# Fitting a nanobody to ApaG

How can a binder grip a surface where greasy side chains lie among polar and charged ones? Covering the former is favorable, but burying the latter without a partner has a cost. A site formed by strands, loops and a short helix on protein ApaG from Portibacter poses this problem to a nanobody. Every structure and binding outcome here is computed, not measured.

Target sequence: MSRFLIPDIVVKPKARYEQMHSFPHLSKFVHSYHIKIENQSEMVVQLISRHWFIVNGFGEVREVEGVGVIGKQPVIGPGEFYEYDSWSPINTEIGKMYGSFTMLNVGENQIFEVEVPEFKLNADHIAN

Starting nanobody: QVQLQESGGGLVQPGGSLRLSCAASGRIFGNYLWSWFRQAPGKEREFVAVAVFDEGKTFYADSVQGRFTVSRDDAKNTVYLQMNSLKPEDTAVYYCAINNPGGLHEPYTYWGQGTQVTVSA

This is the structural model for those sequences.
């Protein structure tokens, strides 16, 4: 087990405040986010599940865990990437999001975790 | 609840061909991976090929690339491994596997019993 290589997977998140879907008077601040998952290894991998930590401006943490992303468990070949968009509402003007993906190294039949770097969820009128 | 049975193994001369079959019984889940692995005596089990047929994606180990091909027969719920230009180094027990990515942290892998392939003069 410990002698198997862990695939080099790079995750690049980017968020955008969605003014048209937000209702500040109801404390609803919606962000879209774009995730790019690059397989920089020589191995075939599959995304199994996601685990998100969404932190509001009060420091309250909401966890979201689910199978796949946007209803899919993509297989990503060597040197390939997978991209998707999703949405995250928070109840404050400022927040952040971080988490991980559980993935399968198909050739080694071994699961592993990939961290998603923290990214901000700040409404447009707030300095990033 | 998936049971897999490999067949089609046997003795073949170098340069010959064999087609292995992997018949699945039981309920087949959607976006699952069909894989072939092999294990030679005294060696660890190694990856041979994987297919995600519904996505049109297949990947092969370098040692078999260009010689082996994975295909399926939807009507028979059966996956095949066509092995051409066989070499003595291909001698091994070949296993079919299905990976079902069902749980959050625990993809399920179902394995067949294996079929022996022997390549010798």
């Amino acid at each position: 087990m410990s002698r198997f290589l862990i695939p080099d997977i790079v995750v690049k998140p980017k968020a955008r405040y969605e003014q048209m879907h937000s209702f500040p008077h109801l404390s609803k601040f919606v962000h879209s986010y774009h995730i790019k998952i690059e397989n920089q290894s020589e191995m075939v991998v599959q995304l199994i599940s996601r685990h998100w930590f969404i932190v509001n401006g009060f420091g309250e943490v909401r966890e979201v865990e689910g199978v796949g992303v946007i209803g899919k468990q993509p297989v990503i070949g060597p040197g390939e990437f997978y991209e998707y968009d999703s949405w995250s509402p928070i109840n404050t003007e400022i927040g952040k999001m971080y988490g991980s993906f559980t993935m399968l190294n198909v050739g080694e039949n071994q699961i592993f975790e990939v961290e998603v770097p923290e990214f901000k969820l700040n409404a447009d009128h707030i300095a990033n | 609840q998936v049971q897999l049975q490999e067949s089609g193994g046997g003795l073949v001369q170098p340069g010959g061909s064999l087609r292995l079959s992997c018949a699945a019984s039981g309920r087949i889940f959607g976006n699952y991976l069909w894989s072939w692995f092999r294990q030679a005596p005294g060696k660890e089990r190694e990856f041979v090929a994987v297919a995600v047929f519904d996505e049109g994606k297949t990947f092969y180990a370098d040692s078999v690339q260009g010689r082996f091909t994975v295909s399926r027969d939807d009507a028979k719920n059966t996956v095949y491994l066509q092995m051409n230009s066989l070499k003595p180094e291909d001698t091994a027990v070949y296993y079919c596997a299905i990976n079902n990515p069902g749980g959050l942290h625990e993809p399920y892998t179902y394995w067949g019993q294996g079929t022996q392939v022997t390549v010798s003069a």

Numbering is sequential along each chain, not by an antibody scheme. Edits are always to the binder and are made on the current lead, initially the starting nanobody.

## 1. S35P and L104P

S35 in CDR1 grazes target V106. Binder L104 in CDR3 rests against target S49, E65, G66 and V67, and its backbone hydrogen-bonds to S49. The model suggests that the two prolines lower affinity.

No reliable pose emerges. Proline restricts the backbone and lacks an amide hydrogen, so either edit could be disruptive.

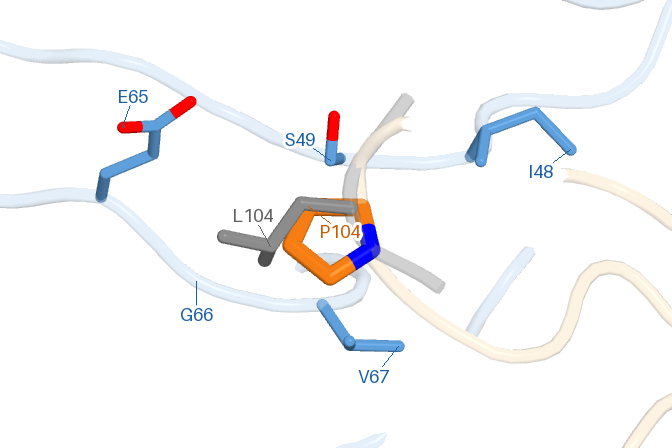
L104P near target S49, E65, G66 and V67, with the old side chain gray, the new one orange and target residues blue. Each close-up shows one of several predicted models, with close polar atoms joined by dashes; the discussion ignores those that don't recur across predictions.

## 2. E55Y and L104Y

E55 in CDR2 lightly touches target Q73 and V75, while binder L104 occupies the S49 patch. With both tyrosines, the predicted verdict is impaired binding.

The placement is uncertain. A bulky ring may not fit where leucine does, though E55Y could also contribute.

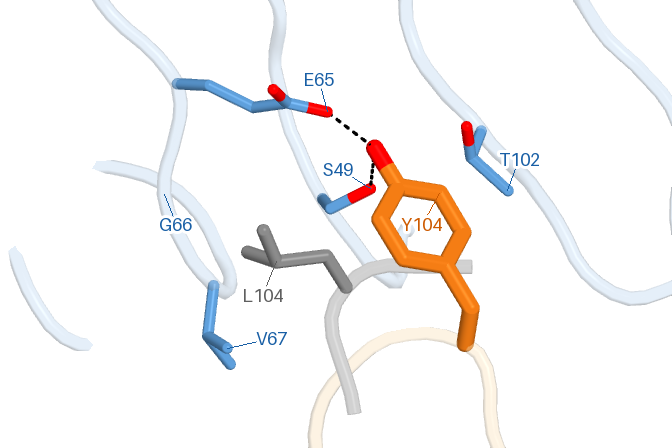
L104Y near target S49, E65, V67 and T102.

## 3. L33W

L33 in CDR1 lies against target Q46 and V106. Introducing tryptophan lowers predicted affinity.

The complex has no dependable pose, perhaps because the indole is too large for this space.

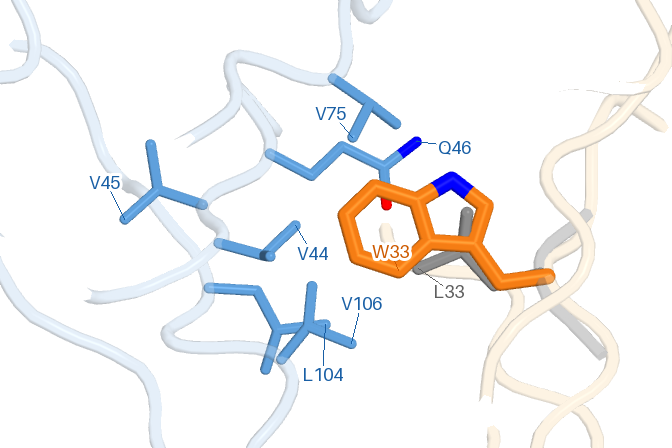
L33W, laid onto the earlier design's pose, near target Q46, V75, L104 and V106.

## 4. F59R and L104V

F59 in CDR2 covers target V44, G77 and P78, and binder L104 contacts S49 and E65 through V67. Versus the current lead, this mutant is predicted to be the weaker binder.

Its pose is unresolved. Arginine would bring charge to a nonpolar patch, and valine may fit less well than leucine.

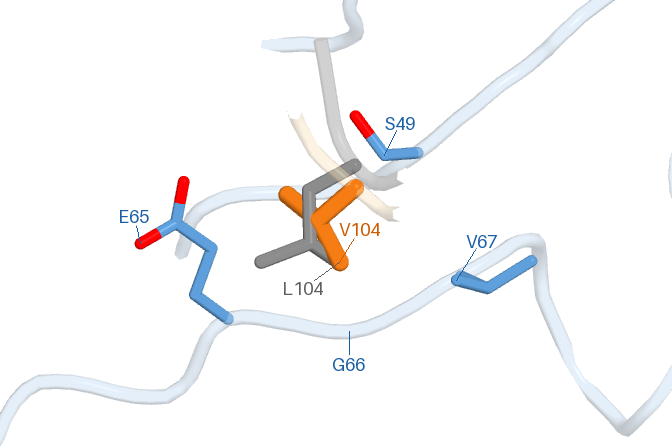
L104V near target S49, E65, G66 and V67.

## 5. L33R

Arginine replaces the leucine touching target Q46 and V106. Binding drops, according to the model.

No convincing pose appears. A long, charged side chain probably suits this partly hydrophobic spot poorly.

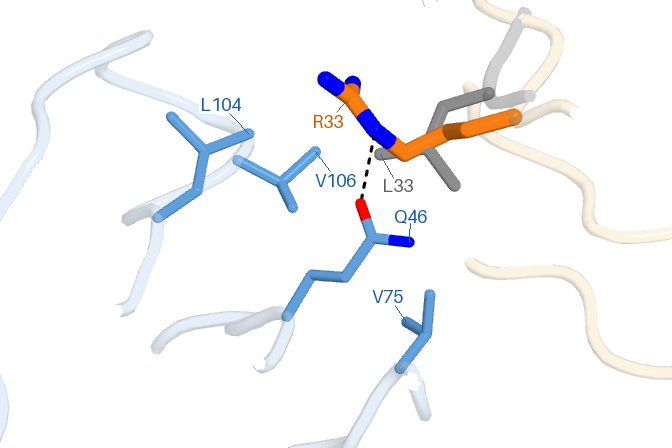
L33R near target Q46, V75, L104 and V106.

## 6. N99W and G103L

In CDR3, N99 contacts the target's L104, and G103 skims target I48 and V67. The model suggests that these edits leave affinity lower than before.

The binder cannot be placed reliably. Added bulk or the loss of glycine's flexibility could be responsible.

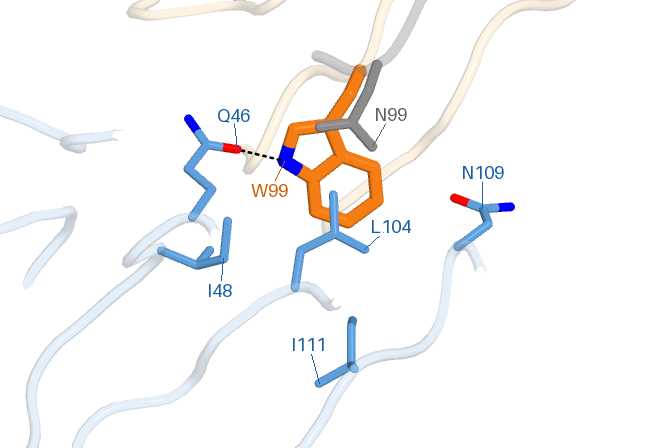
N99W near target Q46, I48, L104, N109 and I111.

## 7. T58V and P107V

T58 in CDR2 has no stable target contact, and P107 in CDR3 rests on target I111. With both valines, the predicted verdict is a large improvement, and this mutant becomes the current lead.

V107 reaches target I48, L104 and I111, while V58 still makes no lasting contact. Binder N31, P101 and T109 gain packing against target Q73, I48 and N109, respectively, although K57 loses its hydrogen bond to the target's V75 backbone. Valine plausibly fills the hydrophobic cluster better than proline, but an indirect contribution from T58V remains possible.

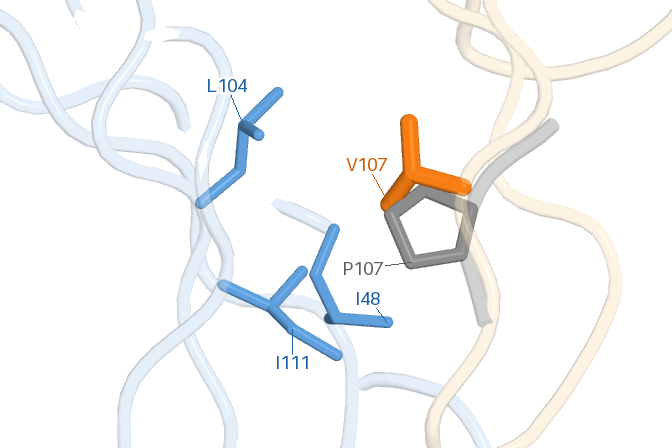
P107V near target I48, L104 and I111.

## 8. L33M

Binder L33 now touches target Q46, V75 and V106. Introducing methionine lowers predicted affinity.

M33 keeps the same partners, so the contacts do not explain the loss. Leucine's branched, less flexible shape may matter.

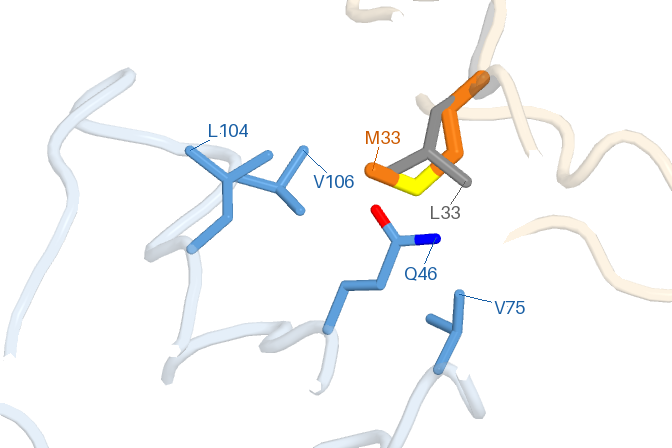
L33M near target Q46, V75, L104 and V106.

## 9. P101V

P101 in CDR3 lies against target I48 and Q73. Versus the current lead, the valine mutant is predicted to bind about equally well, and it is not carried forward.

V101 keeps both partners. Binder F47 gains packing on target V44, and H105 a hydrogen bond to target E113. However, binder N31 loses its backbone bond to Q46 and its packing on Q73, and L33 loses target V106. These shifts may cancel out.

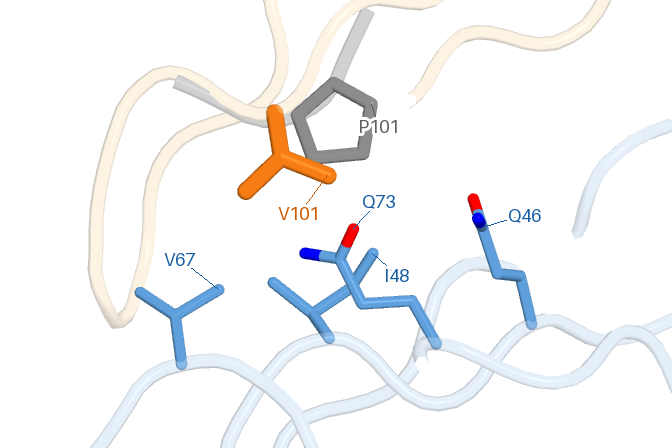
P101V near target Q46, I48, V67 and Q73.

## 10. K57R

K57 in CDR2 only brushes target V75 and E80. With arginine, modelled binding rises, and this mutant becomes the current lead.

R57 forms a salt bridge with E80 and a hydrogen bond to the V75 backbone. The charge is unchanged, so the gain probably comes from the guanidinium group's reach and multiple donors.

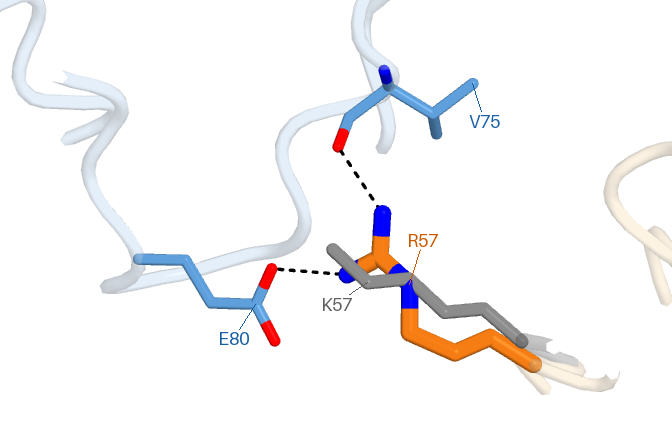
K57R near target V75 and E80.

## 11. N31D and H105T

N31 in CDR1 packs against and hydrogen-bonds to target Q73, and its backbone bonds to target Q46. H105 in CDR3 hydrogen-bonds to target T102. The model suggests that this pair lowers affinity.

D31 keeps the Q46 bond and bonds to Q73's backbone, but no longer packs there. T105 merely grazes T102 and I111, and binder V107 loses target L104. Threonine may be too short for a polar partner, though either edit could be at fault.

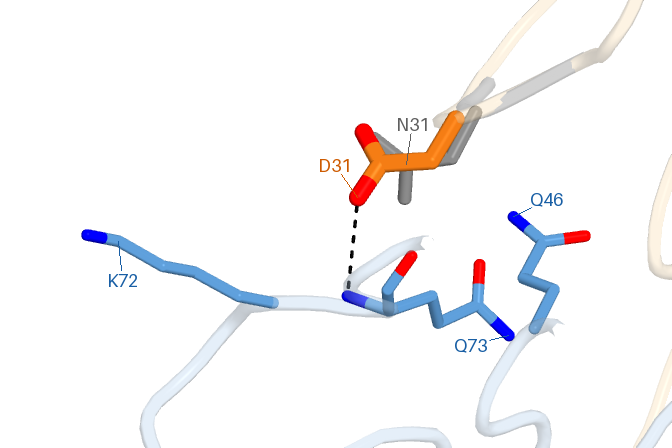
N31D near target Q46, K72 and Q73.

## 12. L33Y and G103F

Binder L33 contacts target Q46 and V75, while G103 lies lightly against target I48 and V67. With both aromatic rings, the predicted verdict is severe impairment.

No trustworthy pose results. Crowding at either position is a plausible cause.

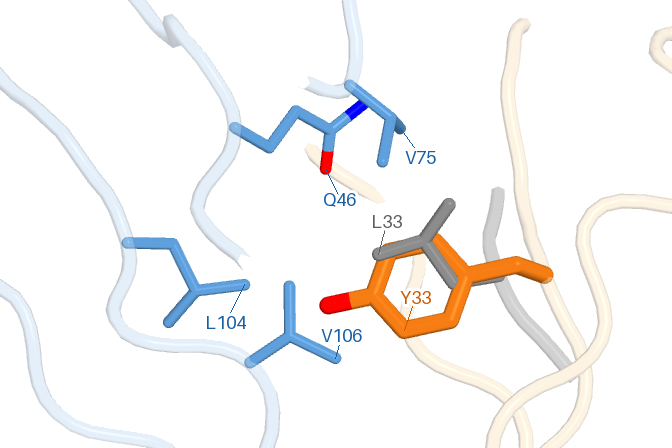
L33Y near target Q46, V75, L104 and V106.

## 13. L33W

Tryptophan is tried on the current lead, where L33 touches target Q46 and V75. Introducing it sharply lowers predicted affinity.

W33 contacts target Q46 and L104 but not V75. Binder N31 loses its Q46 backbone bond and Q73 packing, and N99 loses target L104. The ring seems to make room at its neighbors' expense.

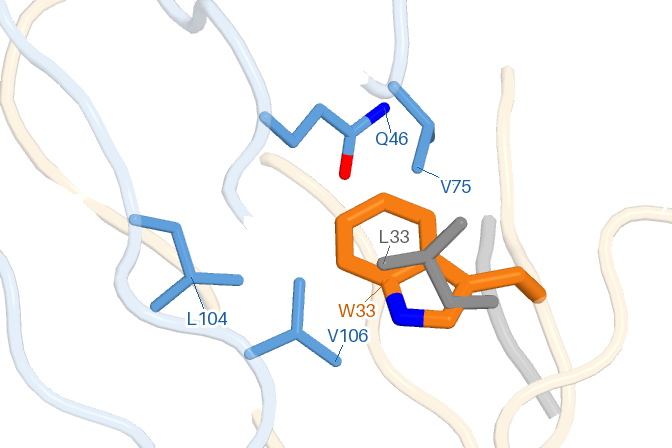
L33W near target Q46, V75, L104 and V106.

## 14. L33K and E106L

Binder L33 sits against target Q46 and V75, and E106 in CDR3 just reaches target I48. Versus the current lead, this mutant is predicted to be a far weaker binder.

K33 retains both partners, but L106 has no stable contact, and binder N31 loses its hold on Q46 and Q73. Lysine may unsettle CDR1, although E106L could share the blame.

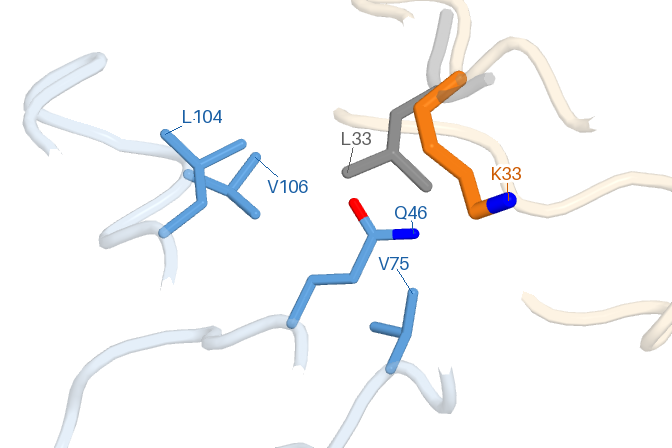
L33K near target Q46, V75, L104 and V106.

## 15. D54F and H105K

D54 in CDR2 has no persistent target contact, and binder H105 hydrogen-bonds to target T102. With both edits, modelled binding rises, and this mutant becomes the current lead.

K105 forms a salt bridge with target E113, while F54 only skims target Q46, Q73 and V75. Binder E55 gains a hydrogen bond to the V75 backbone, and a close approach between binder D62 and target E42, both negative, disappears. Better charge matching is a likely reason, but neither edit is tested alone.

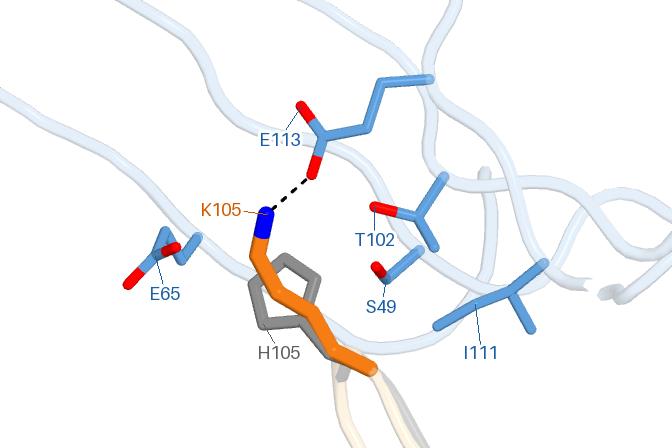
H105K near target E65, T102, I111 and E113.

## 16. V52F and F59L

In CDR2, V52 rests on target V75, and F59 covers target V44, V75 and G77. The model suggests that these edits leave affinity much lower than before.

The pose is uncertain. A ring at 52 may crowd V75, while leucine at 59 may cover the patch less fully.

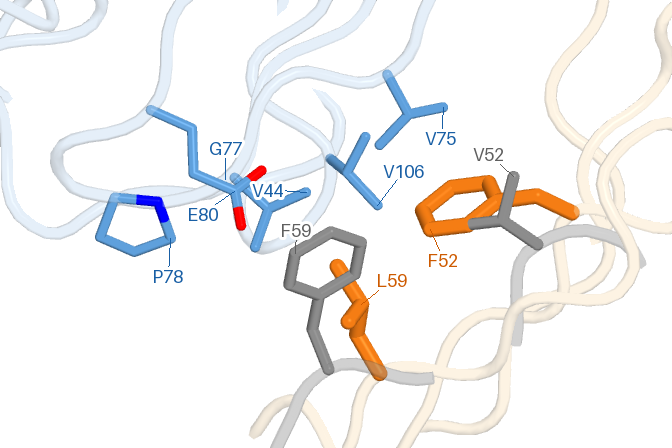
F59L and V52F near target V44, V75, G77 and P78.

## 17. L33D

Binder L33 contacts target Q46 and V106. With aspartate, the predicted verdict is severe impairment.

No credible pose is found. A short carboxylate probably sacrifices hydrophobic packing and is costly to bury.

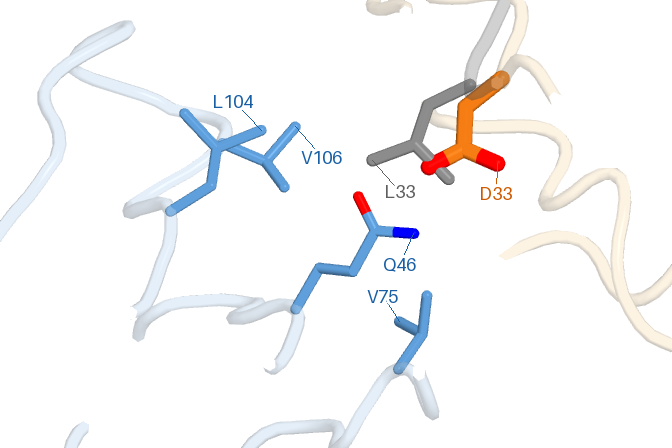
L33D, laid onto the earlier design's pose, near target Q46, V75, L104 and V106.

## What the predictions favor

The best design is mutant 15, carrying D54F, K57R, T58V, H105K and P107V. It is predicted to bind far better than the start, with a confidently modelled interface.

Final nanobody: QVQLQESGGGLVQPGGSLRLSCAASGRIFGNYLWSWFRQAPGKEREFVAVAVFFEGRVFYADSVQGRFTVSRDDAKNTVYLQMNSLKPEDTAVYYCAINNPGGLKEVYTYWGQGTQVTVSA

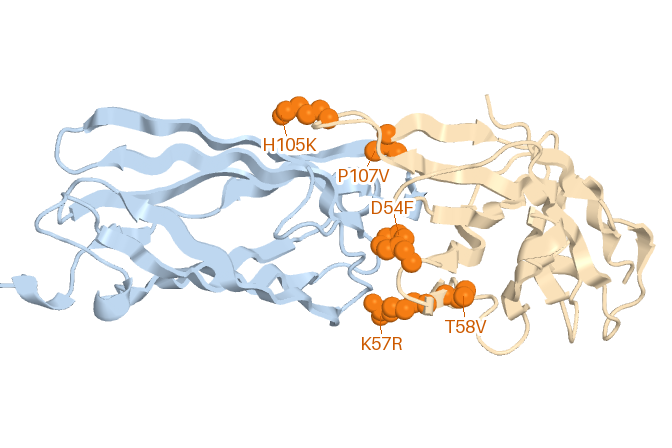
The final complex, with the target pale blue, the binder pale orange and side chains that differ from the start as orange spheres.

The predictions favor well-fitted nonpolar side chains on this target's hydrophobic patches. Binder L33 meets target Q46 and V106, V107 meets I48 and I111, and V52 and F59 share V75. Binder L104 fills the patch around target S49 and V67, while framework F37 and F47 cover target G107. Position 101 accepts proline or valine.

Polar groups do best with a partner in reach. The model favors arginine at 57 for target E80 and, on evidence from a paired edit, lysine at 105 for target E113. Binder N31 supplies hydrogen bonds to target Q46 and Q73.

Above all, the predictions argue against replacing L33, where aromatic, charged and even methionine side chains fare worse. They also discourage enlarging binder V52, N99 or G103 and replacing F59 or L104, though those edits are tested only in pairs.